# Nanobody mutations at the OmpA interface

The target is cell envelope biogenesis protein OmpA from Hymenobacteraceae.

Target sequence: MKFNFFKASLSLVLCSSLMASCVSSKKYEDLQASKEALEREQAASKQKVDELSTSLKDREQKLAEMERAMNEQQKILDNLKNEVNSALQGFNQGDLSVSVKDGKVYVSMSDKLLFATGSTKVNTGGQKAINQLVDVLKKNQEVGVMVEGHTDDVSVAGGMKYMSDNWDLSVLRATEITRMMTQKGLSPDRVTPAGRSYYMPVDTGRTPEAKAKNRRTEIILTPDFSEVYKIIGLQS

Starting nanobody, numbered sequentially along the chain: QLQLVESGGGLVQAGGSMRLSCAASGSIYYAKIGWHRQAPGKQRELVAAILGSLTKYDDSVKGRFTISRDNTKNTVYLQMNSLKVEDTAVYYCARVRKRVVPKIYWGQGTQVTVSS

Computed backbone of the complex, before any changes:
Amino acid sequence: MKFNFFKASLSLVLCSSLMASCVSSKKYEDLQASKEALEREQAASKQKVDELSTSLKDREQKLAEMERAMNEQQKILDNLKNEVNSALQGFNQGDLSVSVKDGKVYVSMSDKLLFATGSTKVNTGGQKAINQLVDVLKKNQEVGVMVEGHTDDVSVAGGMKYMSDNWDLSVLRATEITRMMTQKGLSPDRVTPAGRSYYMPVDTGRTPEAKAKNRRTEIILTPDFSEVYKIIGLQS
Amino acid sequence: QLQLVESGGGLVQAGGSMRLSCAASGSIYYAKIGWHRQAPGKQRELVAAILGSLTKYDDSVKGRFTISRDNTKNTVYLQMNSLKVEDTAVYYCARVRKRVVPKIYWGQGTQVTVSS
């Protein structure tokens, strides 16, 4: 019994000492493994931060380029507006106006300036306005032109050269102005006639003054902005 | 009729400078104007382009070449500094017009020769 307790006690003490050493060594190995895993995670996180930082810098650069392109577009529009205004400054603002809208320059001309009542023939005042505008457009060959006819809501009564309605009148008037522009040297591939009938009023009132504002031709000047985007690399 | 006339080419030593001019027959303000070059046996390549205040350069000339314009003279310039033998080419001025059918208007070209 005592010898067996001594051998069992000595075996228990030796086993306990060996287990304490194994536990200490395993704890060190576990801590080392945890440290190495954390270091790998930290390195991966740092790599992700660097990637995001580079991506952010690239996006900031593209935004700055886009802002420069938008500013250049606005400068182009304002300069075209100013050239058109200078060429057309001899006309009454009630008869002719120039504005910038949605990336385009709008030259609005009243029917009173352009046509005799119910006619598609351009009168002398209209010819002068069109000649001066064509002179600007011949200098600025990257500008597209749409001639857009507009009427008031008064029905077109049965002239035989008007087939039915304000659609026909608006298109025929736009066509005559387009023909005049090309005869004065505007390249035919730059100009498009169009008609809107009475469906695009600038004044929805029912007064003679409102109807007179709606009876107009809008000459819409569109610079080619696709090349602005290509030069800064936003489109290929 | 749209026309482009290049001038200012010639012979220059490596490290030297030269300015090319491109005179246009109409306003250049709203146009993209580019300088291209074609070395013997090679494809024509874009060197620099200008539209308004916006400029673009090929990487091979960046920092050495400067494109500029004078709207009152309807002229685009290419200032070429620190010239290298590999810059030897015929230099062409080009104007892009994109309405219905894209079209590029080319000048006649001007020879630039860089000797070592």
């Amino acid at each position: 019994m005592k010898f067996n307790f001594f051998k069992a006690s000595l075996s228990l003490v030796l086993c306990s000492s060996l287990m304490a050493s194994c536990v200490s060594s395993k704890k060190y190995e576990d801590l080392q493994a945890s440290k190495e895993a954390l270091e790998r995670e930290q390195a991966a996180s740092k790599q992700k931060v660097d990637e995001l930082s580079t991506s952010l810098k690239d996006r900031e650069q593209k935004l700055a380029e886009m802002e420069r392109a938008m500013n250049e577009q606005q400068k182009i529009l304002d300069n075209l507006k100013n050239e058109v205004n200078s060429a057309l400054q001899g006309f009454n603002q009630g008869d002719l106006s120039v504005s910038v809208k949605d990336g385009k320059v709008y030259v609005s001309m009243s029917d009173k300036l352009l046509f005799a009542t119910g006619s598609t023939k351009v009168n002398t005042g209209g010819q002068k306005a069109i000649n001066q505008l064509v002179d600007v457009l011949k200098k600025n060959q990257e500008v597209g032109v749409m001639v857009e006819g507009h009427t008031d809501d008064v029905s077109v009564a049965g002239g035989m050269k008007y087939m039915s309605d304000n659609w026909d009148l608006s298109v025929l008037r736009a066509t005559e102005i387009t023909r005049m522009m090309t005869q004065k040297g505007l390249s035919p591939d730059r100009v498009t006639p169009a008609g809107r009938s009475y469906y695009m009023p600038v004044d929805t009132g029912r007064t003679p003054e409102a109807k007179a504002k709606n009876r107009r031709t809008e000459i819409i000047l569109t610079p080619d902005f696709s090349e602005v985007y290509k030069i800064i690399g936003l489109q290929s | 009729q749209l026309q482009l006339v290049e001038s200012g080419g010639g012979l220059v030593q490596a490290g030297g400078s030269m300015r090319l001019s491109c005179a246009a027959s109409g306003s250049i303000y709203y146009a993209k104007i580019g300088w291209h070059r074609q070395a013997p046996g090679k494809q024509r390549e874009l060197v620099a382009a200008i539209l308004g205040s916006l400029t673009k350069y090929d990487d091979s000339v960046k920092g050495r070449f400067t494109i500029s314009r004078d709207n009152t003279k309807n002229t685009v310039y290419l200032q070429m500094n620190s010239l290298k033998v590999e810059d030897t080419a015929v230099y062409y001025c080009a104007r892009v017009r994109k309405r219905v059918v894209p079209k590029i208007y080319w000048g006649q070209g001007t020879q630039v020769t860089v000797s070592s």

Every structure and binding effect described here is a computed prediction, not a measurement.

## CDR3 and CDR2 around target E227

The first mutant is K98R in CDR3, where the lysine sits near a like charge, target K230. The likely effect is that binding gets neither stronger nor weaker. The arginine hydrogen-bonds to target S226 and lies against target E227, forming a salt bridge, but continued repulsion from K230 may limit the benefit. The starting nanobody remains the parent sequence.

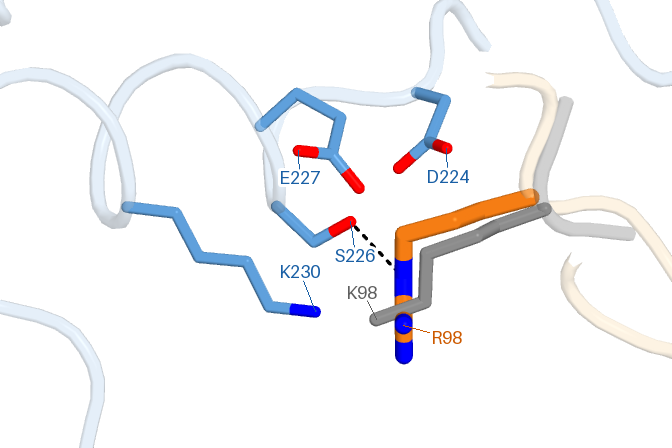
K98R near target S226, E227 and K230, with the old side chain in gray, the new one in orange and target residues in blue. Only one of the repeated predictions is pictured each time, with dashes for its possible hydrogen bonds; the text follows the consensus of the predictions, so the two can differ.

A49W replaces a CDR2 alanine that touches target I231. Applied to this binder, it is predicted to be beneficial for binding. The tryptophan rests on target E227, and its broad ring probably covers surface that a methyl group cannot reach. Packing also shifts elsewhere: binder Y30 gains target V143 and loses N79, binder L54 gains target A69, and binder L51 leaves target E227 and V228. A49W is carried forward.

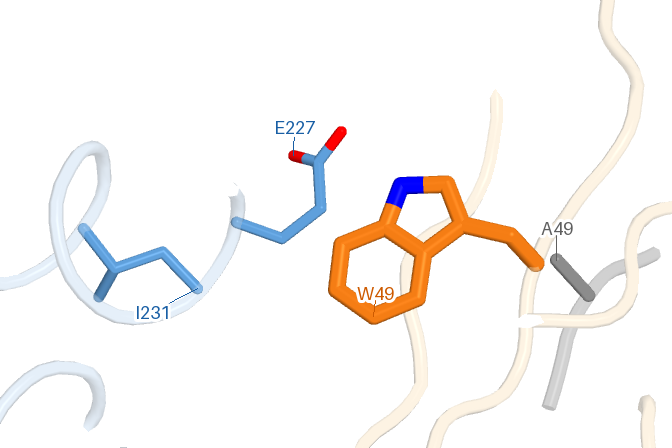
A49W with target E227 and I231.

K98R is tried in this new background, where the lysine leans on target D224. The variant's affinity is estimated to be close to that of the parent sequence. The arginine only grazes target R190 and D224, apparently adding little, and K98 stays.

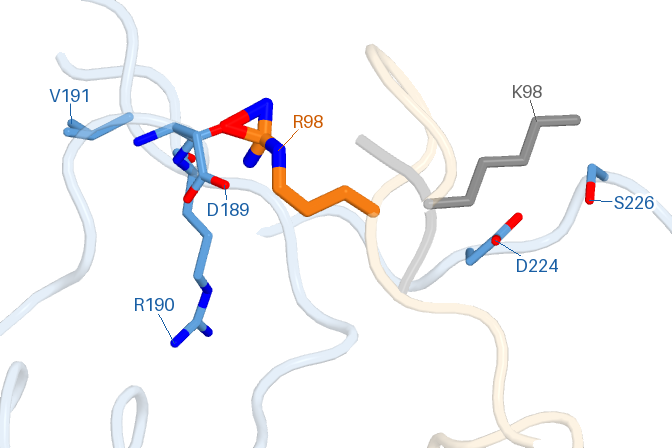
K98R among target D189, R190, D224 and S226.

## CDR2 along the helix at target E72

L54V+K56R changes a leucine that nestles against target R68, A69 and E72, and a lysine with no consistent partner. With both mutations present, predicted binding appears greatly diminished, so neither is kept. The complex cannot be modelled reliably, which leaves the new contacts unknown. The shorter valine may lose the leucine's fit along the helix, but the arginine could also be responsible.

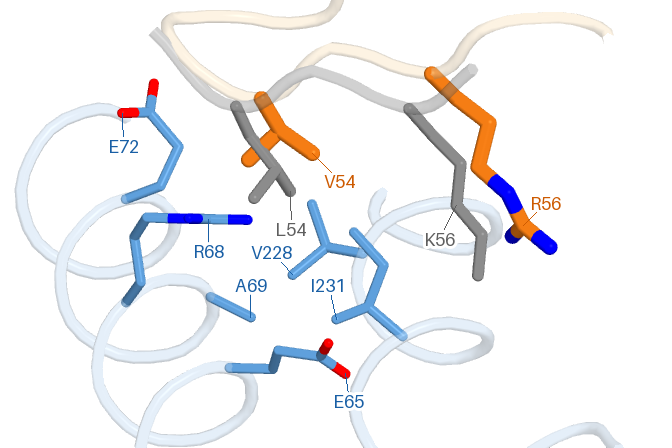
L54V+K56R with target E65, R68, A69 and E72.

## CDR1 and the target helices

K32V removes a CDR1 lysine that both packs against target E227 and forms a salt bridge with it. The predicted effect is that binding gets stronger. The valine still touches E227, and binder W49 now reaches target I231 as well. An exposed salt bridge often earns little because both charges are well solvated, and a compact nonpolar neighbor may let the tryptophan settle better. K32V joins the parent sequence.

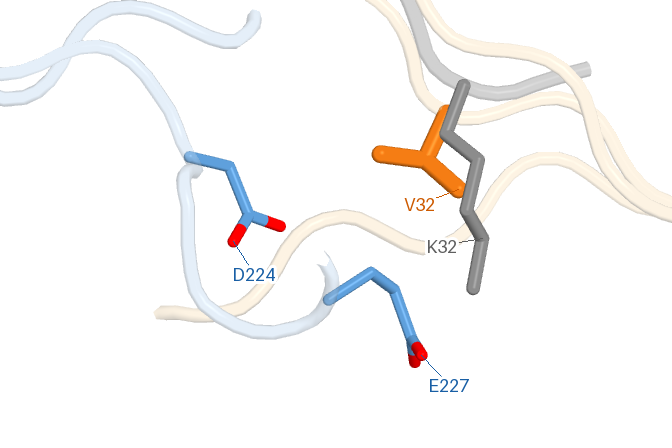
K32V beside target D224 and E227.

Y30L replaces a CDR1 tyrosine that sits against target I76, L80, N140 and V143 and hydrogen-bonds to N79, E83 and the L80 backbone. The mutation is predicted to be severely detrimental to binding. Leucine retains only the packing with target I76 and N140, presumably because it has neither the ring's reach nor a hydroxyl for hydrogen bonding. Y30 stays.

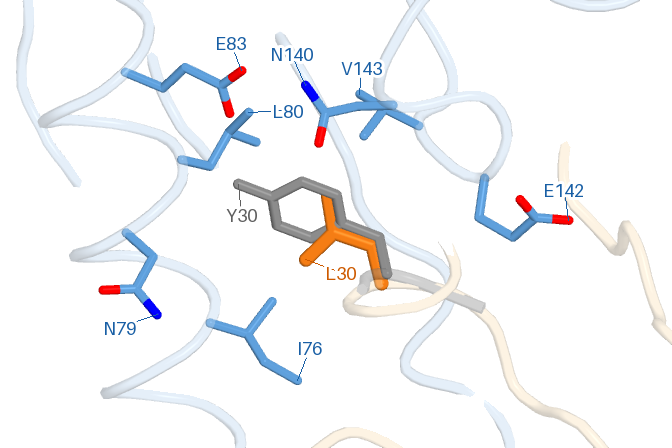
Y30L with target I76, N79, L80, E83 and N140.

## CDR3 and CDR1 around target N140 to G144

I33M+R99L changes a CDR1 isoleucine with no regular target contact, and a CDR3 arginine that touches target R190 and hydrogen-bonds to the backbone of target D189. This variant's affinity is estimated to be higher than that of the parent sequence. M33 also stays off the target, while L99 lies across target E142, V143 and G144, and binder K103 gains a salt bridge to target D189. The leucine's nonpolar packing is a plausible explanation, though an indirect contribution from M33 cannot be excluded. Both mutations are carried forward.

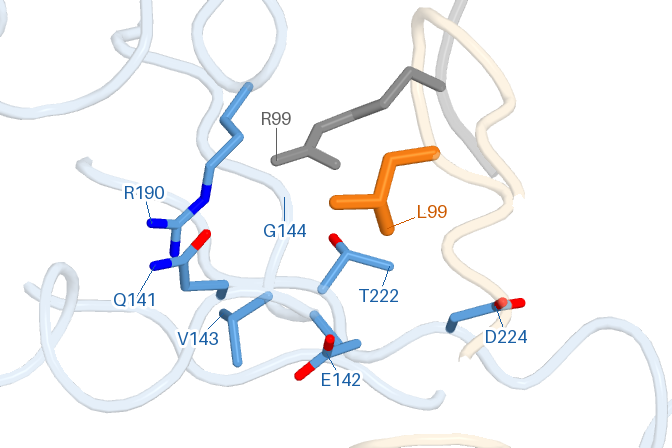
R99L with target E142, V143, G144 and R190.

Y30L comes up again, with the tyrosine holding its earlier contacts and now also packing against target E83. In its presence, modelled binding appears sharply diminished. The leucine again reaches only target I76 and N140, suggesting that the new CDR3 contacts cannot make up for the tyrosine's network. The parent sequence is unchanged.

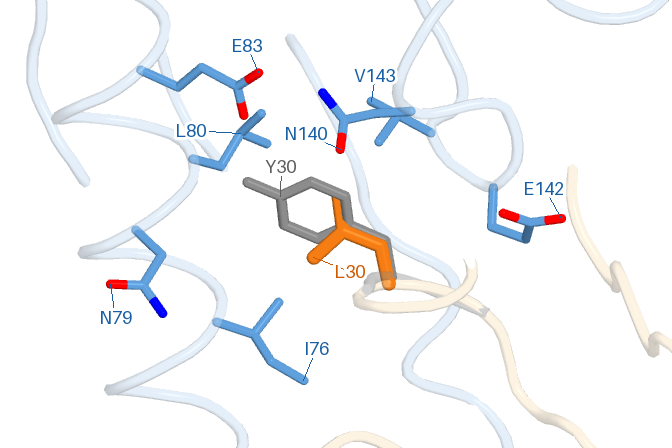
Y30L amid target I76, L80, E83, N140 and V143.

Y30L+K103N pairs that substitution with a change to the CDR3 lysine that bridges to target D189. The expected effect is that binding gets much weaker, and the pair is dropped. No trustworthy binding geometry emerges. Since Y30L alone already carries a large predicted cost, this mutant says little about the value of K103.

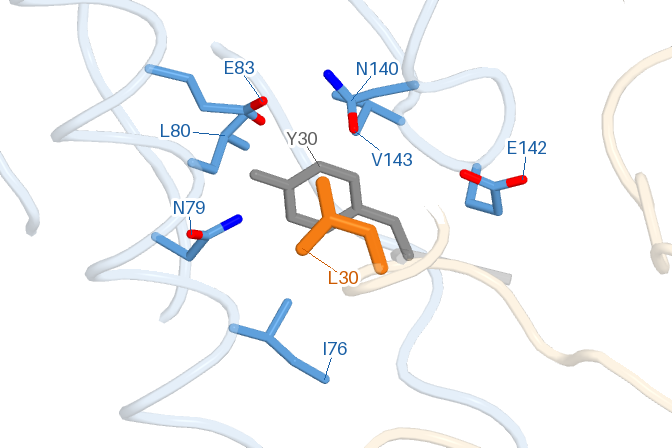
Y30L from the double mutant, with target I76, N79, E83 and N140.

A31L+R97S alters a CDR1 alanine touching target E142, and a CDR3 arginine that lies against target E142 and R190 and pairs with D189. Applied together, the mutations are predicted to be detrimental to binding. L31 still touches E142 and S97 hydrogen-bonds to it, but the arginine's salt bridge and packing are gone, and binder framework residue L2 loses target Q141. Losing the long cation may be the cause, as may extra bulk at position 31. Neither is kept.

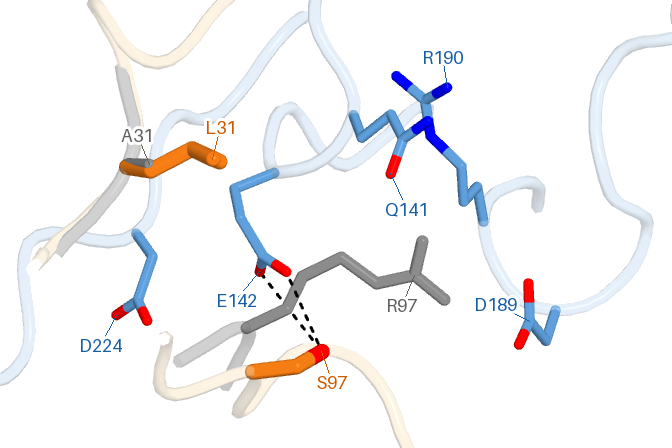
A31L+R97S with target Q141, E142, D189 and R190.

## The aromatic residues of CDR1 and CDR2

Y29F+Y30H changes adjacent tyrosines: Y29 rests on target N79, and Y30 spans from that helix to target N140 and V143. The variant's affinity is estimated to be far lower than that of the parent sequence. F29 preserves the N79 contact, whereas H30 only touches target I76 and hydrogen-bonds to N140. That points to position 30, in line with the leucine mutants, although the two changes are not separated here. Both tyrosines stay.

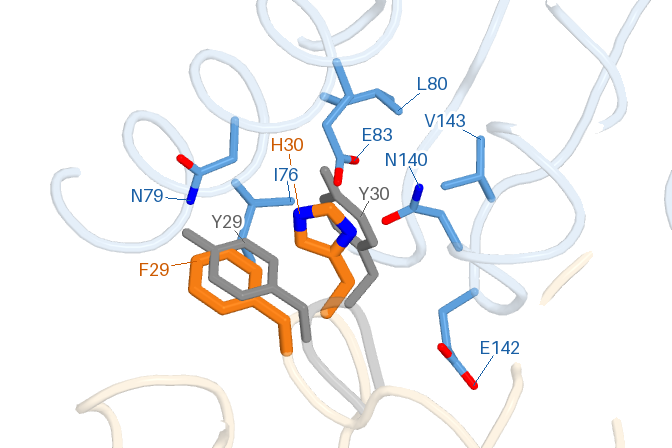
Y29F+Y30H with target I76, N79, E83 and N140.

Y29S+W49A replaces the ring on target N79 and the ring on target E227 and I231. With these mutations, predicted binding appears greatly diminished, and both are discarded. The nanobody's placement is too uncertain to read contacts from. Undoing A49W probably accounts for some of the loss, while the serine's share is unknown.

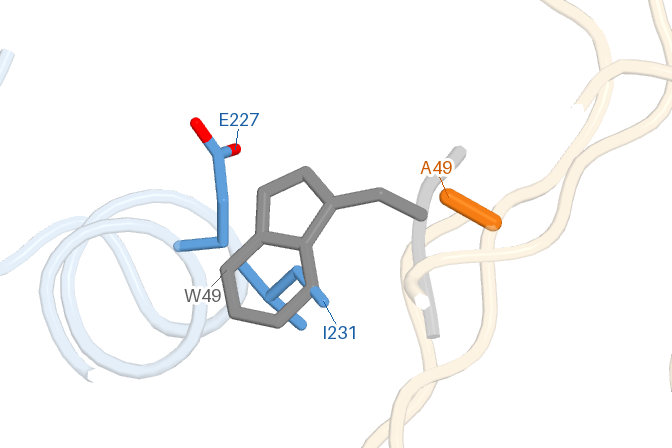
W49A beside target E227 and I231.

## CDR2 and CDR3 at the charged helix surfaces

G52N adds a side chain to a CDR2 glycine that just brushes target E72. The likely effect is that binding gets neither stronger nor weaker. The asparagine lies against E72 and hydrogen-bonds to it, but that bond may merely replace one to water. G52 is retained.

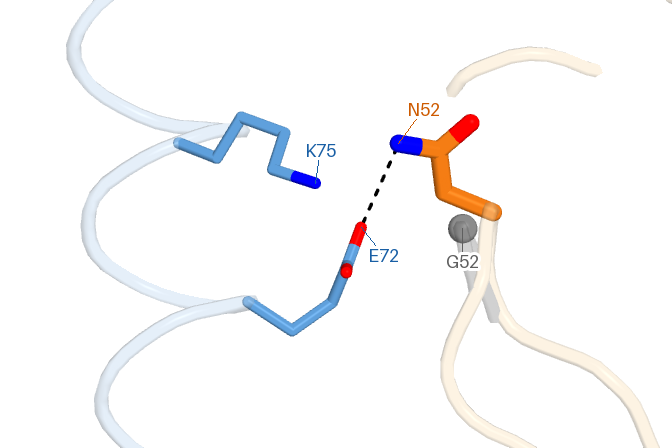
G52N with target E72 and K75.

K56H replaces a CDR2 lysine that, in the current parent sequence, forms a salt bridge with target E65. It is predicted to be neutral for binding. The histidine makes no lasting target contact, which suggests that the bridge contributes little. K56 stays.

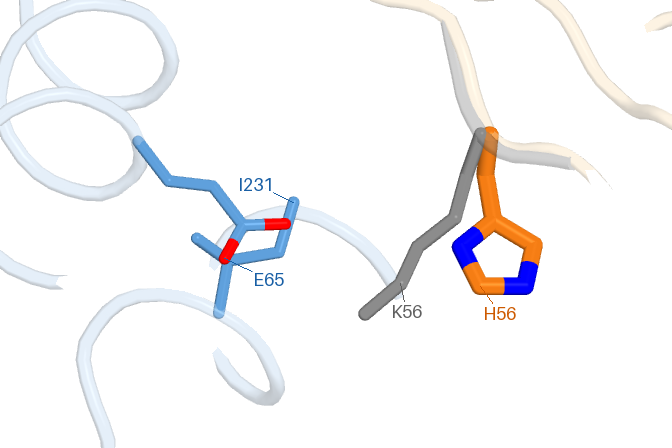
K56H with target E65 and I231.

K98R returns in CDR3, where the lysine now pairs with target E227, hydrogen-bonds through its backbone to target D224 and sits near target K230. The variant's affinity is estimated to be close to that of the parent sequence. Arginine keeps both charge interactions and trades the D224 hydrogen bond for packing, while binder R97 gains a hydrogen bond to the backbone of target Q141. The two cations seem interchangeable here, and K98 is retained.

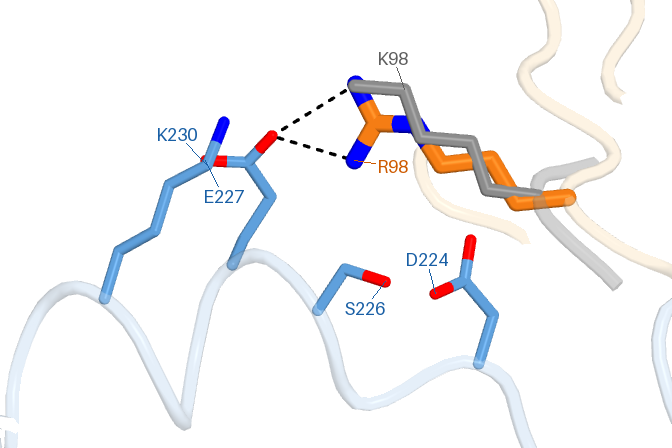
K98R with target D224, S226, E227 and K230.

S53D changes a CDR2 serine that hydrogen-bonds to target E72 through both backbone and side chain. In its presence, computed binding appears essentially unaffected. The aspartate keeps the backbone bond and gains a salt bridge to target K75, but it loses the side-chain bond and puts a negative charge beside E72. These effects may cancel, and S53 stays.

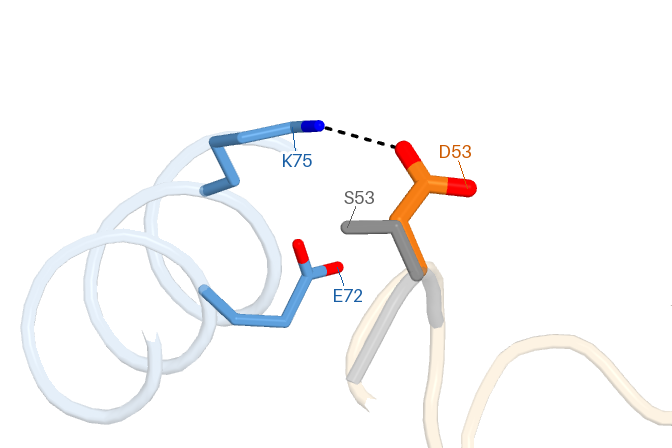
S53D with target E72 and K75.

## The interface as a whole

The best design in the series is K32V+I33M+A49W+R99L. It is predicted to bind far better than the starting nanobody, with a confidently modelled interface.

Its sequence: QLQLVESGGGLVQAGGSMRLSCAASGSIYYAVMGWHRQAPGKQRELVAWILGSLTKYDDSVKGRFTISRDNTKNTVYLQMNSLKVEDTAVYYCARVRKLVVPKIYWGQGTQVTVSS

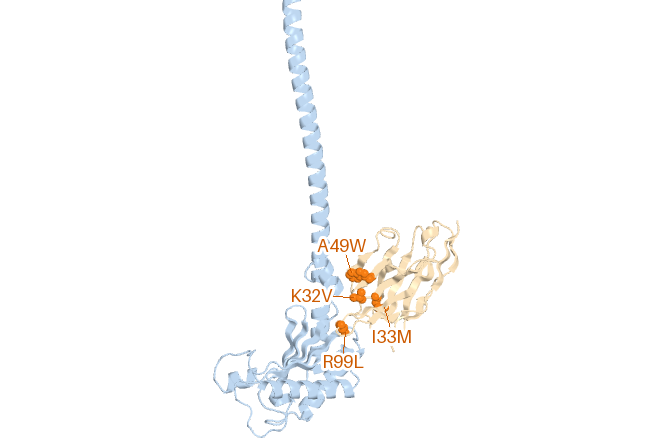
The whole complex, with the target in pale blue, the binder in pale orange and the side chains that differ from the start as orange spheres.

The predictions favor tyrosine at binder position 30, with its ring against target I76, L80, N140 and V143 and hydrogen bonds to N79, E83 and the L80 backbone. They also favor nonpolar packing despite the target's many charges: a large aromatic at binder position 49 over target E227 and I231, a compact valine at 32, and probably leucine at 99 across target E142 to G144. Binder Y29, A31, L54 and R97 are sensible to preserve, though the evidence for them comes only from double mutants.

The main thing to avoid is shrinking Y30, followed by stripping the other large side chains that lie against the target. Adding or exchanging polar contacts at binder positions 52, 53, 56 and 98 makes little predicted difference, so an extra hydrogen bond or salt bridge is not by itself a reason to keep a mutation.